User: The target is a dinitrogenase iron-molybdenum cofactor biosynthesis domain-containing protein from Clostridia.

Target sequence: MKIAISSLDCGLDSKIDPRFGRAKFIVCYDSNTTDIECIDNSKNYNAVQGAGIKTAELVVQKNCDIVISGYLGPKAFNALNNANVKCYQKDSGTIAEAISEYEAGALSESTQANAKGHW

Starting nanobody, numbered sequentially along the chain: EVQLVESGGGQVETGGSLRLSCQASGSVESMRTIAWFRQRPGKEREFVATILRAEDPITYGSSVKGRFTISRDNAKSTVYLQMNSLKPEDTAVYYCYAVKGNDKSWGQGTQVTVSS

Backbone model:
């Protein structure tokens, strides 16, 4: 499976960026191959509006199965949900910590947006 | 199925050290995720440390960074958690966790009690 995590930088020791749509990077981890792809999200990071839905579209285009992030706006959450991408809550720590916690069943699945409609 | 058995827990005074061991029934080098979690009294299980891949960065929970060290010995099929400068808030049951392929395994846990 492919796990997308909103990140401040491009490594497994990088800190999570809790803001899904405004993260500079999206780290994609493939649990089958252990391969890592770091996706530059700077266009969405700098966007005046629509960053969340554009970041969600990027994640869907990369065929990710789940997202780990701290805060998702309604449009981003709906786009991910409509594409069958499950969302899990984590707002701090490292990418490796998040992956370990997800695999251990220690993260809560988000069933609705957890950021109000502010950008 | 990988079986994991923790040992090395016990009672220690504040400032002391303990070394936990996790014996695996298979090679720890072939495991994708090797981690320690703990459950403090009345709390949910929380992350302590991980080796996500053999040569990639080791990660620690913020409350233990600088005091705890995770390591492995492939020849002994063992994962370790060296715990230094222990504090009463480190009192918990410590669990070893590993993933190999699609198989997810938890150890039974070992009690660590840090007295003031």
């Amino acid at each position: 499976m492919k796990i997308a995590i909103s990140s401040l930088d491009c490594g497994l020791d990088s800190k999570i960026d809790p803001r899904f749509g405004r993260a500079k990077f999206i780290v994609c981890y493939d649990s089958n191959t252990t391969d890592i792809e770091c996706i530059d999200n700077s266009k969405n990071y700098n966007a005046v509006q629509g960053a969340g839905i554009k970041t969600a579209e990027l994640v869907v285009q990369k065929n990710c199965d789940i997202v780990i992030s701290g805060y998702l706006g309604p449009k981003a959450f709906n786009a991910l949900n409509n594409a069958n991408v499950k969302c899990y809550q984590k707002d701090s720590g490292t990418i490796a910590e998040a992956i370990s916690e997800y695999e251990a069943g220690a993260l809560s699945e988000s069933t609705q947006a957890n950021a109000k409609g502010h950008w | 199925e990988v079986q994991l058995v923790e040992s090395g827990g016990g009672q220690v005074e504040t400032g002391g050290s303990l070394r936990l061991s996790c014996q695996a029934s298979g090679s720890v080098e072939s495991m994708r995720t090797i981690a320690w979690f703990r459950q403090r009294p009345g709390k949910e299980r929380e992350f302590v440390a991980t080796i996500l891949r053999a040569e990639d960065p080791i990660t620690y929970g913020s409350s233990v960074k600088g005091r705890f060290t995770i390591s492995r010995d492939n020849a002994k099929s063992t994962v370790y958690l060296q715990m230094n400068s222990l504090k009463p808030e480190d009192t918990a049951v410590y669990y070893c966790y590993a993933v190999k392929g699609n198989d997810k395994s938890w150890g039974q846990g070992t009690q660590v009690t840090v007295s003031s």

Expert: All structures and binding outcomes here are predicted, not measured.

User: What do R32K in the nanobody's CDR1 and L52I and D56S in CDR2 do?

Expert: Predicted binding is essentially unchanged, so the starting design remains the reference. Lys32 keeps Arg32's contacts with target Ser31 and Thr34 but loses the salt bridge to Glu103. Ile52 covers target Leu12, Ala96 and Ile99, as leucine does, and adds Tyr29. Ser56 only grazes Leu12, which the binder's Pro57 no longer touches. Gains and losses may cancel.

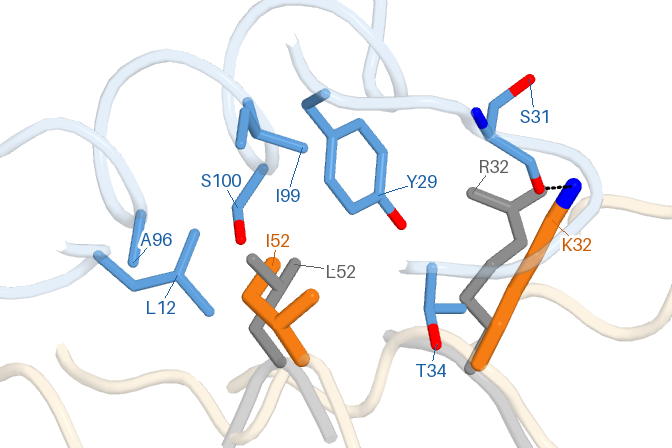
L52I and R32K near target Leu12, Tyr29, Ser31 and Ile99, with old side chains gray, new ones orange and target residues blue. Here and below, any dashes link polar atoms that lie close in one sampled model; only those that persist from model to model count as bonds in the text.

User: What about R53K and A54I, both in CDR2?

Expert: Predicted affinity falls, and the pair is dropped. In the reference, Arg53 only brushes target Thr34 and Ala54 makes no lasting contact. The new design has no reliable pose, so contacts cannot explain the loss.

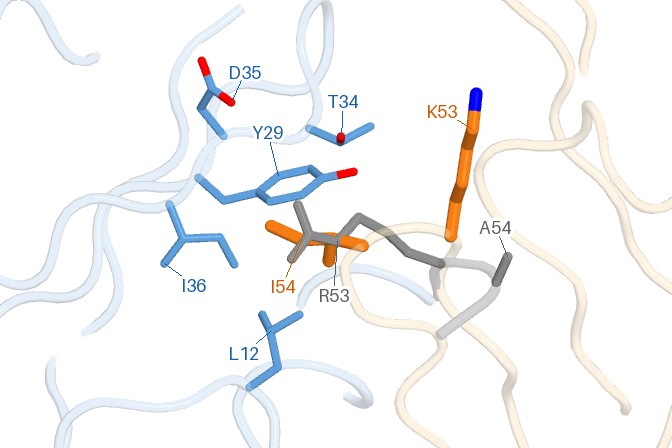
A54I and R53K, laid onto the reference pose, near target Tyr29, Thr34 and Ile36.

User: How does R32Y fare with T50G in CDR2 and K104E in CDR3?

Expert: This design is predicted to bind far more weakly, with no dependable pose. Binder Arg32 and Lys104 both meet target Glu103, so removing their positive charges and adding a negative one plausibly repels it. Glycine also lacks the hydroxyl with which Thr50 can hydrogen-bond to target Ser100. Any of the three could be responsible.

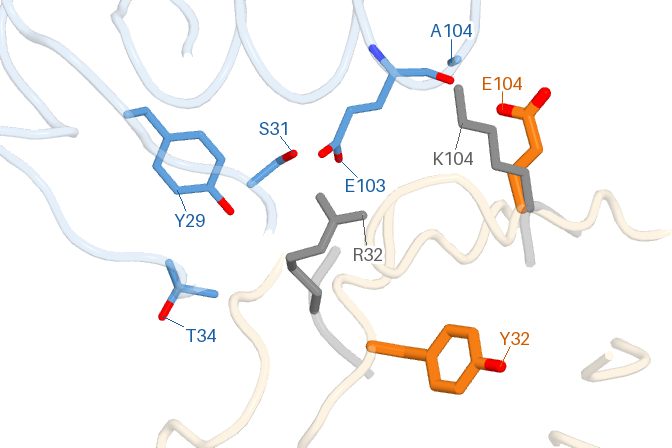
R32Y and K104E, laid onto the reference pose, near target Ser31, Thr34 and Glu103.

User: And R32M and R53S, with Y97P in CDR3?

Expert: The combination is computed to be strongly unfavorable, and its placement is uncertain. Methionine cannot form Arg32's salt bridge, and serine shortens a marginal contact at 53. Proline removes Tyr97's packing on target Glu103 and Ala104 and its hydrogen bond to the Glu103 backbone. It might also distort the nanobody's fold.

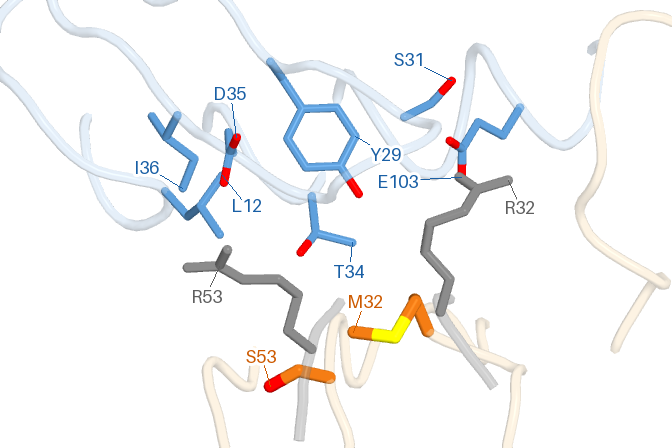
R32M and R53S near target Ser31, Thr34 and Glu103.

User: What happens when R53K is paired with D56G?

Expert: Predicted affinity holds about level, and the reference stays. Lys53 packs on target Thr34 and hydrogen-bonds to its backbone, where arginine hardly reaches. Position 56 stays clear of the target, while binder Thr59 picks up Glu97. These added contacts bring no evident benefit.

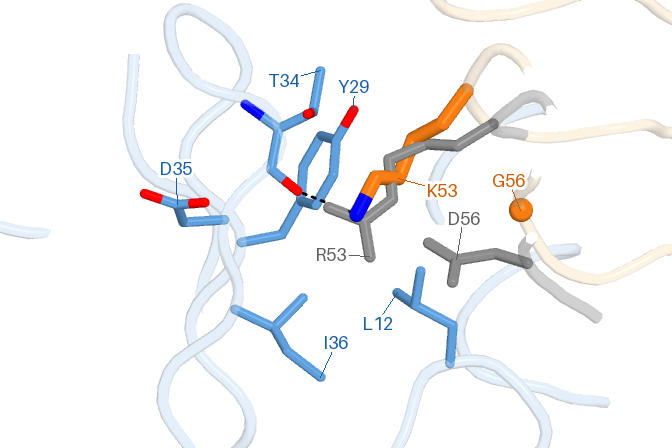
R53K and D56G near target Leu12, Thr34 and Ile36.

User: Suppose R53K comes with T33K in CDR1.

Expert: Predicted binding is greatly reduced, and no trustworthy pose emerges. Binder Thr33 rests on target Ser100 and hydrogen-bonds to Glu103. Lysine could complement that acid, but may be too long to fit against the helix carrying both residues. Since R53K is tolerated in the previous design, T33K is the likelier cause.

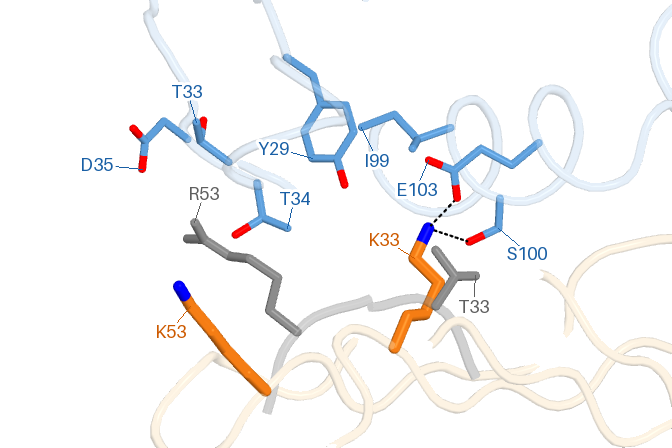
T33K and R53K near target Thr34, Ser100 and Glu103.

User: What do R32Q and T33I do together?

Expert: Predicted affinity rises, and this becomes the reference. Gln32 keeps only the packing on target Thr34, giving up Ser31 and the Glu103 salt bridge. Ile33 trades threonine's hydrogen bond for packing on Glu103 as well as Ser100. Binder Lys104 switches from Glu103's backbone to a salt bridge with its side chain, and Thr59 reaches Glu97. Isoleucine, branched like threonine but more hydrophobic, may fit the helix better, though neither change is tested alone.

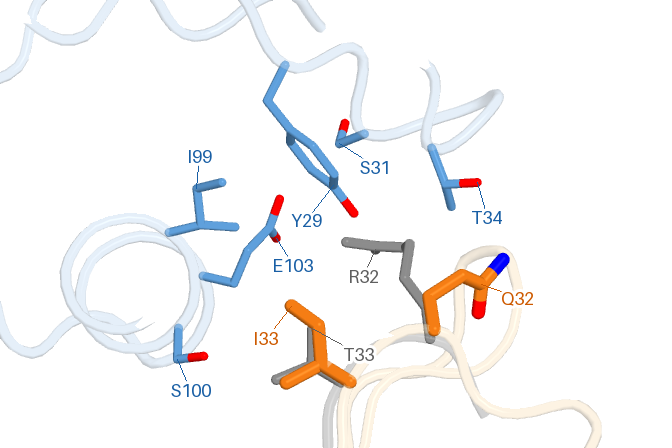
R32Q and T33I near target Thr34, Ser100 and Glu103.

User: From there, what does I33E do?

Expert: It is computed to be highly unfavorable, with no settled pose. Ile33 lies against target Ser100 and Glu103, so glutamate would replace nonpolar packing with one negative charge beside another.

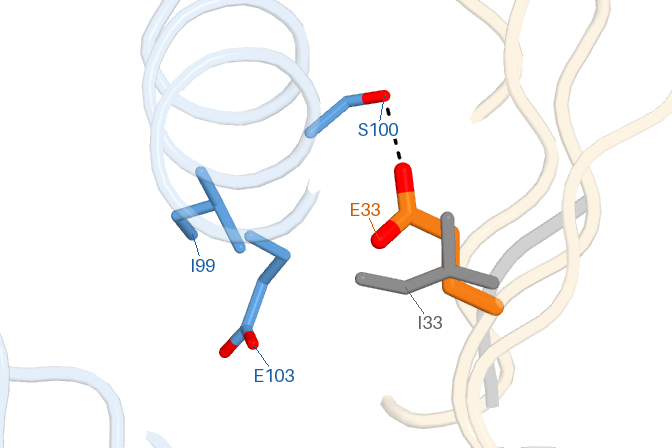
I33E near target Ile99, Ser100 and Glu103.

User: How about Y97D?

Expert: Predicted affinity falls sharply, and the pose is unreliable. Aspartate is probably too short to replace Tyr97's ring against target Glu103 and Ala104 or its backbone hydrogen bond, and it brings an acid toward Glu103.

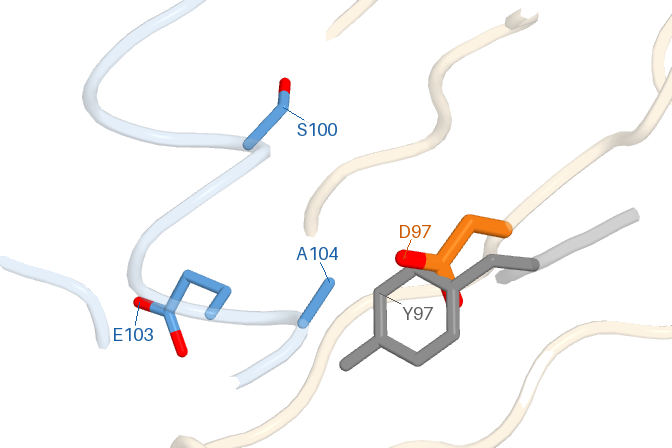
Y97D near target Ser100, Glu103 and Ala104.

User: What comes of T50N, D56L and K104R?

Expert: The design is predicted to bind more weakly and is set aside. Asn50 keeps the hydrogen bond to target Ser100 and adds one to Ala96's backbone, but loses threonine's packing on both. Leu56 newly reaches target Leu12 and Ile36, and Arg104 preserves the salt bridge. However, binder Thr59 loses its hydrogen bond to Thr94 and its packing on Glu97. The losses along the helix may outweigh the additions.

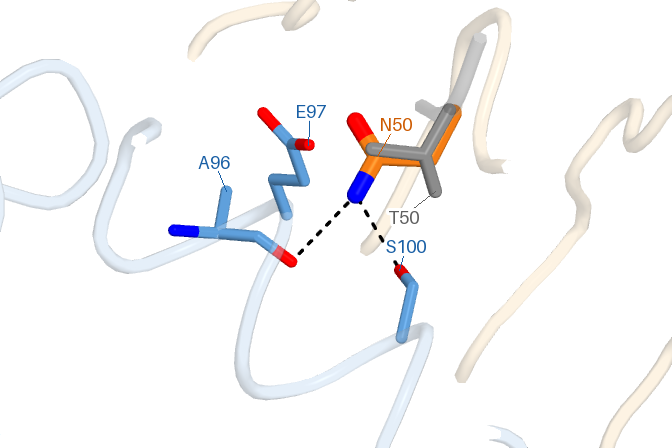
T50N near target Ala96, Glu97 and Ser100.

User: And T50G, L52T and R53A, all in CDR2?

Expert: Predicted binding is much reduced, with no credible pose. All three side chains shrink. That would remove Thr50's hold on target Ala96 and Ser100 and thin Leu52's hydrophobic cover of Leu12 and Ala96. These seem likelier causes than losing Arg53's glancing contact.

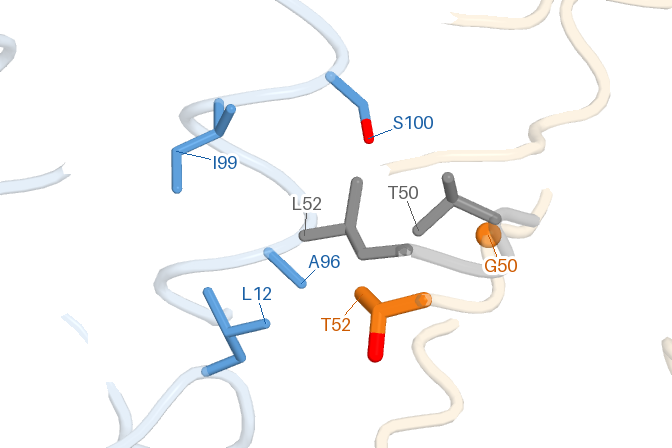
L52T and T50G near target Leu12, Ala96 and Ser100.

User: What is the effect of T50D with T59L, also in CDR2?

Expert: Predicted affinity drops steeply, and the pose is in doubt. Aspartate would put a negative charge against target Ala96 and Ser100, near Glu97. Leucine cannot make Thr59's side-chain hydrogen bond to target Thr94. The two effects cannot be separated here.

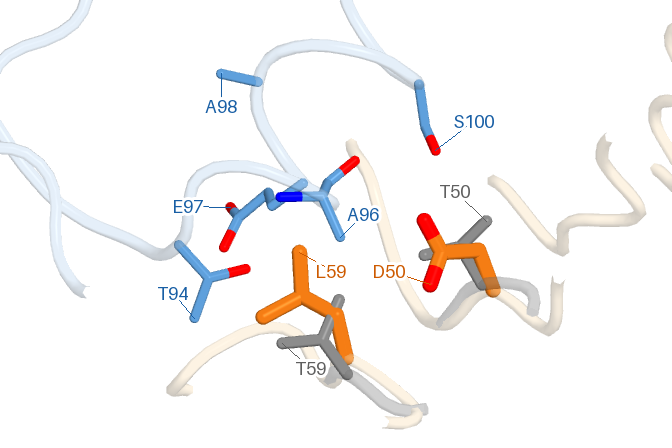
T59L and T50D, laid onto the reference pose, near target Thr94, Ala96, Glu97 and Ser100.

User: What does R53K do on its own?

Expert: The design is predicted to bind far more tightly and becomes the reference. Arg53 only skims target Thr34, and Lys53 has no stable contact at all. Its neighbors gain instead: binder Leu52 packs on target Ile99, and Ala54 and Glu55 on Ile36. The slimmer side chain may let CDR2 settle closer. Earlier designs with R53K show no gain, so the benefit seems to depend on the surrounding sequence.

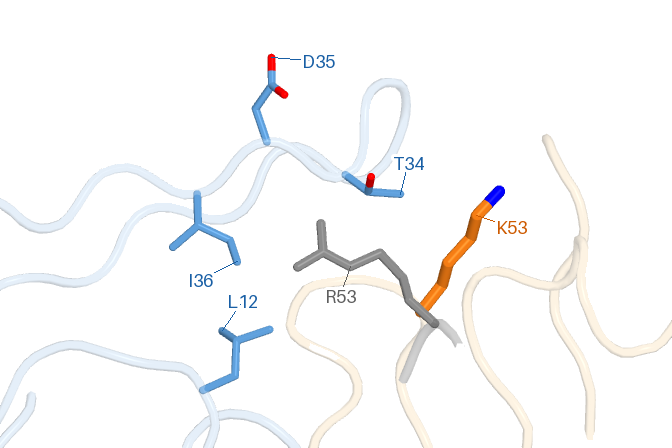
R53K near target Leu12, Thr34 and Ile36.

User: How does I33F fare?

Expert: Predicted binding is severely reduced, and no firm pose is found. Phenylalanine is hydrophobic too, but its rigid ring is probably too bulky for the place Ile33 fills against target Ser100 and Glu103.

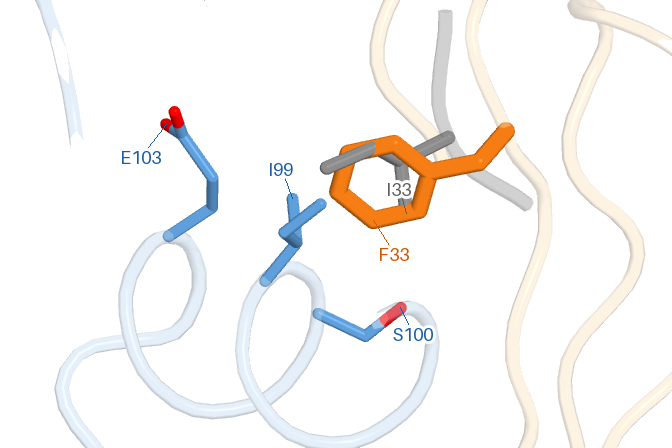
I33F near target Ile99, Ser100 and Glu103.

User: What about Q32R with A54I and P57A in CDR2?

Expert: Predicted binding is improved, and all three carry into the new reference. Arg32 leaves glutamine's contact with target Thr34, regains the Glu103 salt bridge and Ser31 packing, and hydrogen-bonds to Tyr29. Where Ala54 touches only Ile36, Ile54 spreads over target Leu12, Tyr29, Thr34, Asp35 and Ile36, a partly hydrophobic patch that suits it. Ala57 keeps Leu12 but loses Ala96. Binder Lys104 recovers its backbone hydrogen bond, while Glu55 trades its Leu12 hydrogen bond and Ile36 contact for packing on Leu12.

No single change can take the credit. Ile54 with Lys53 is computed to be unfavorable in the starting design, so context appears to matter again.

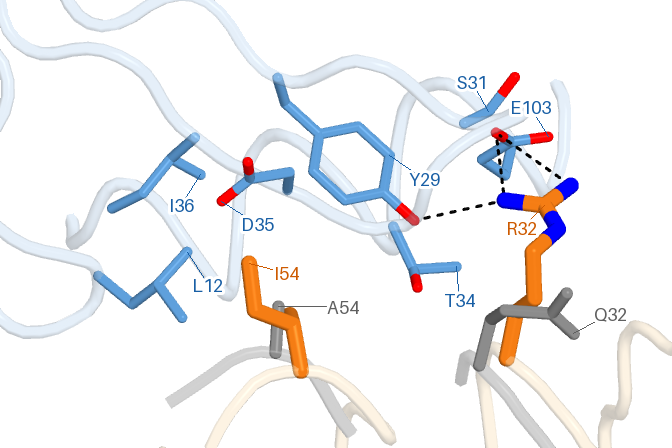
A54I and Q32R near target Leu12, Tyr29, Thr34, Ile36 and Glu103.

User: What happens with R32G, I33M and Y97W?

Expert: This set is computed to be very unfavorable. Gly32 loses the salt bridge to target Glu103 and the hydrogen bond to Tyr29. Trp97 still covers Glu103 and Ala104 but lacks tyrosine's backbone hydrogen bond. Met33 adds target Ile99, yet binder Ile54 loses Thr34 and Glu55 loses Leu12. Extra packing apparently cannot replace the polar anchors.

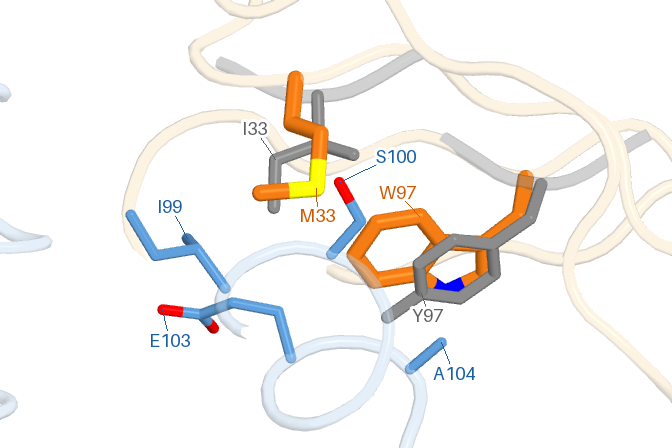
I33M and Y97W near target Ile99, Ser100, Glu103 and Ala104.

User: And T59I?

Expert: Predicted affinity falls, so the reference stands. Ile59 packs on target Asp13, Thr94 and Ala96, but gives up the hydrogen bond to Thr94 and the contact with Glu97. Small contacts shift elsewhere, with binder Thr50 losing its packing on Ser100 and Leu52 swapping Ile99 for Leu12. Because isoleucine keeps the branched shape, the hydroxyl is probably what matters.

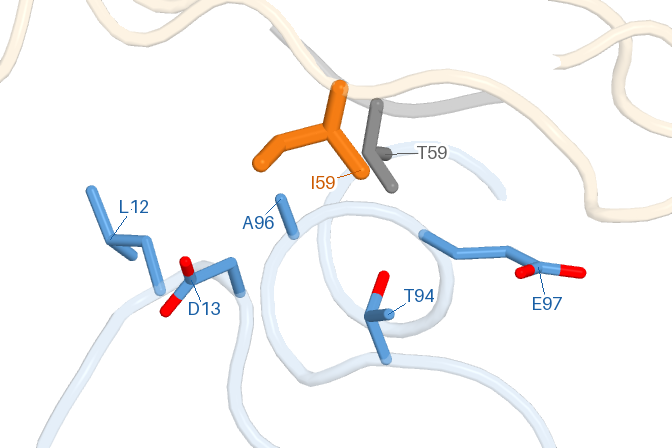
T59I near target Asp13, Thr94, Ala96 and Glu97.

User: Which design is best overall?

Expert: The one carrying T33I, R53K, A54I and P57A, with position 32 back at arginine. It has a confidently modelled interface and is predicted to bind far more tightly than the start.

Final sequence: EVQLVESGGGQVETGGSLRLSCQASGSVESMRIIAWFRQRPGKEREFVATILKIEDAITYGSSVKGRFTISRDNAKSTVYLQMNSLKPEDTAVYYCYAVKGNDKSWGQGTQVTVSS

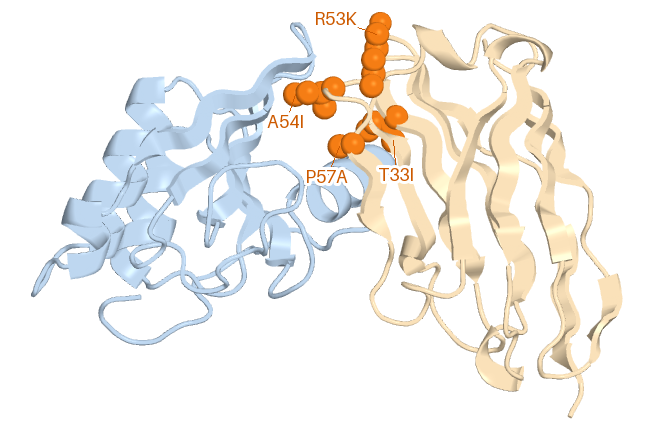
The whole final complex, with the target pale blue, the binder pale orange and side chains that differ from the start as orange spheres.

User: What does this target want from a binder?

Expert: The predictions favor close packing along the target's helix from Ala96 to Ala104, with polar anchors around Glu103. Binder Arg32 and Lys104 supply positive charge, though position 32 can forgo it in some designs, and Tyr97 bonds to the backbone. Position 33 suits a compact, branched residue such as isoleucine. Threonines at 50 and 59 hydrogen-bond to target Ser100 and Thr94. Framework Phe37, Phe47 and Trp106 also cover the helix, but are never varied.

Beside the helix, the predictions favor aliphatic residues at binder positions 52 and 54 against target Leu12, Tyr29, Ile36 and Ile99. Lys53 seems to help indirectly, and both it and Ile54 depend on context.

They disfavor acids facing Glu103, long or bulky residues at 33, and replacing Tyr97 or Thr59. Every design that alters Thr50 also has lower predicted affinity, although always alongside other changes.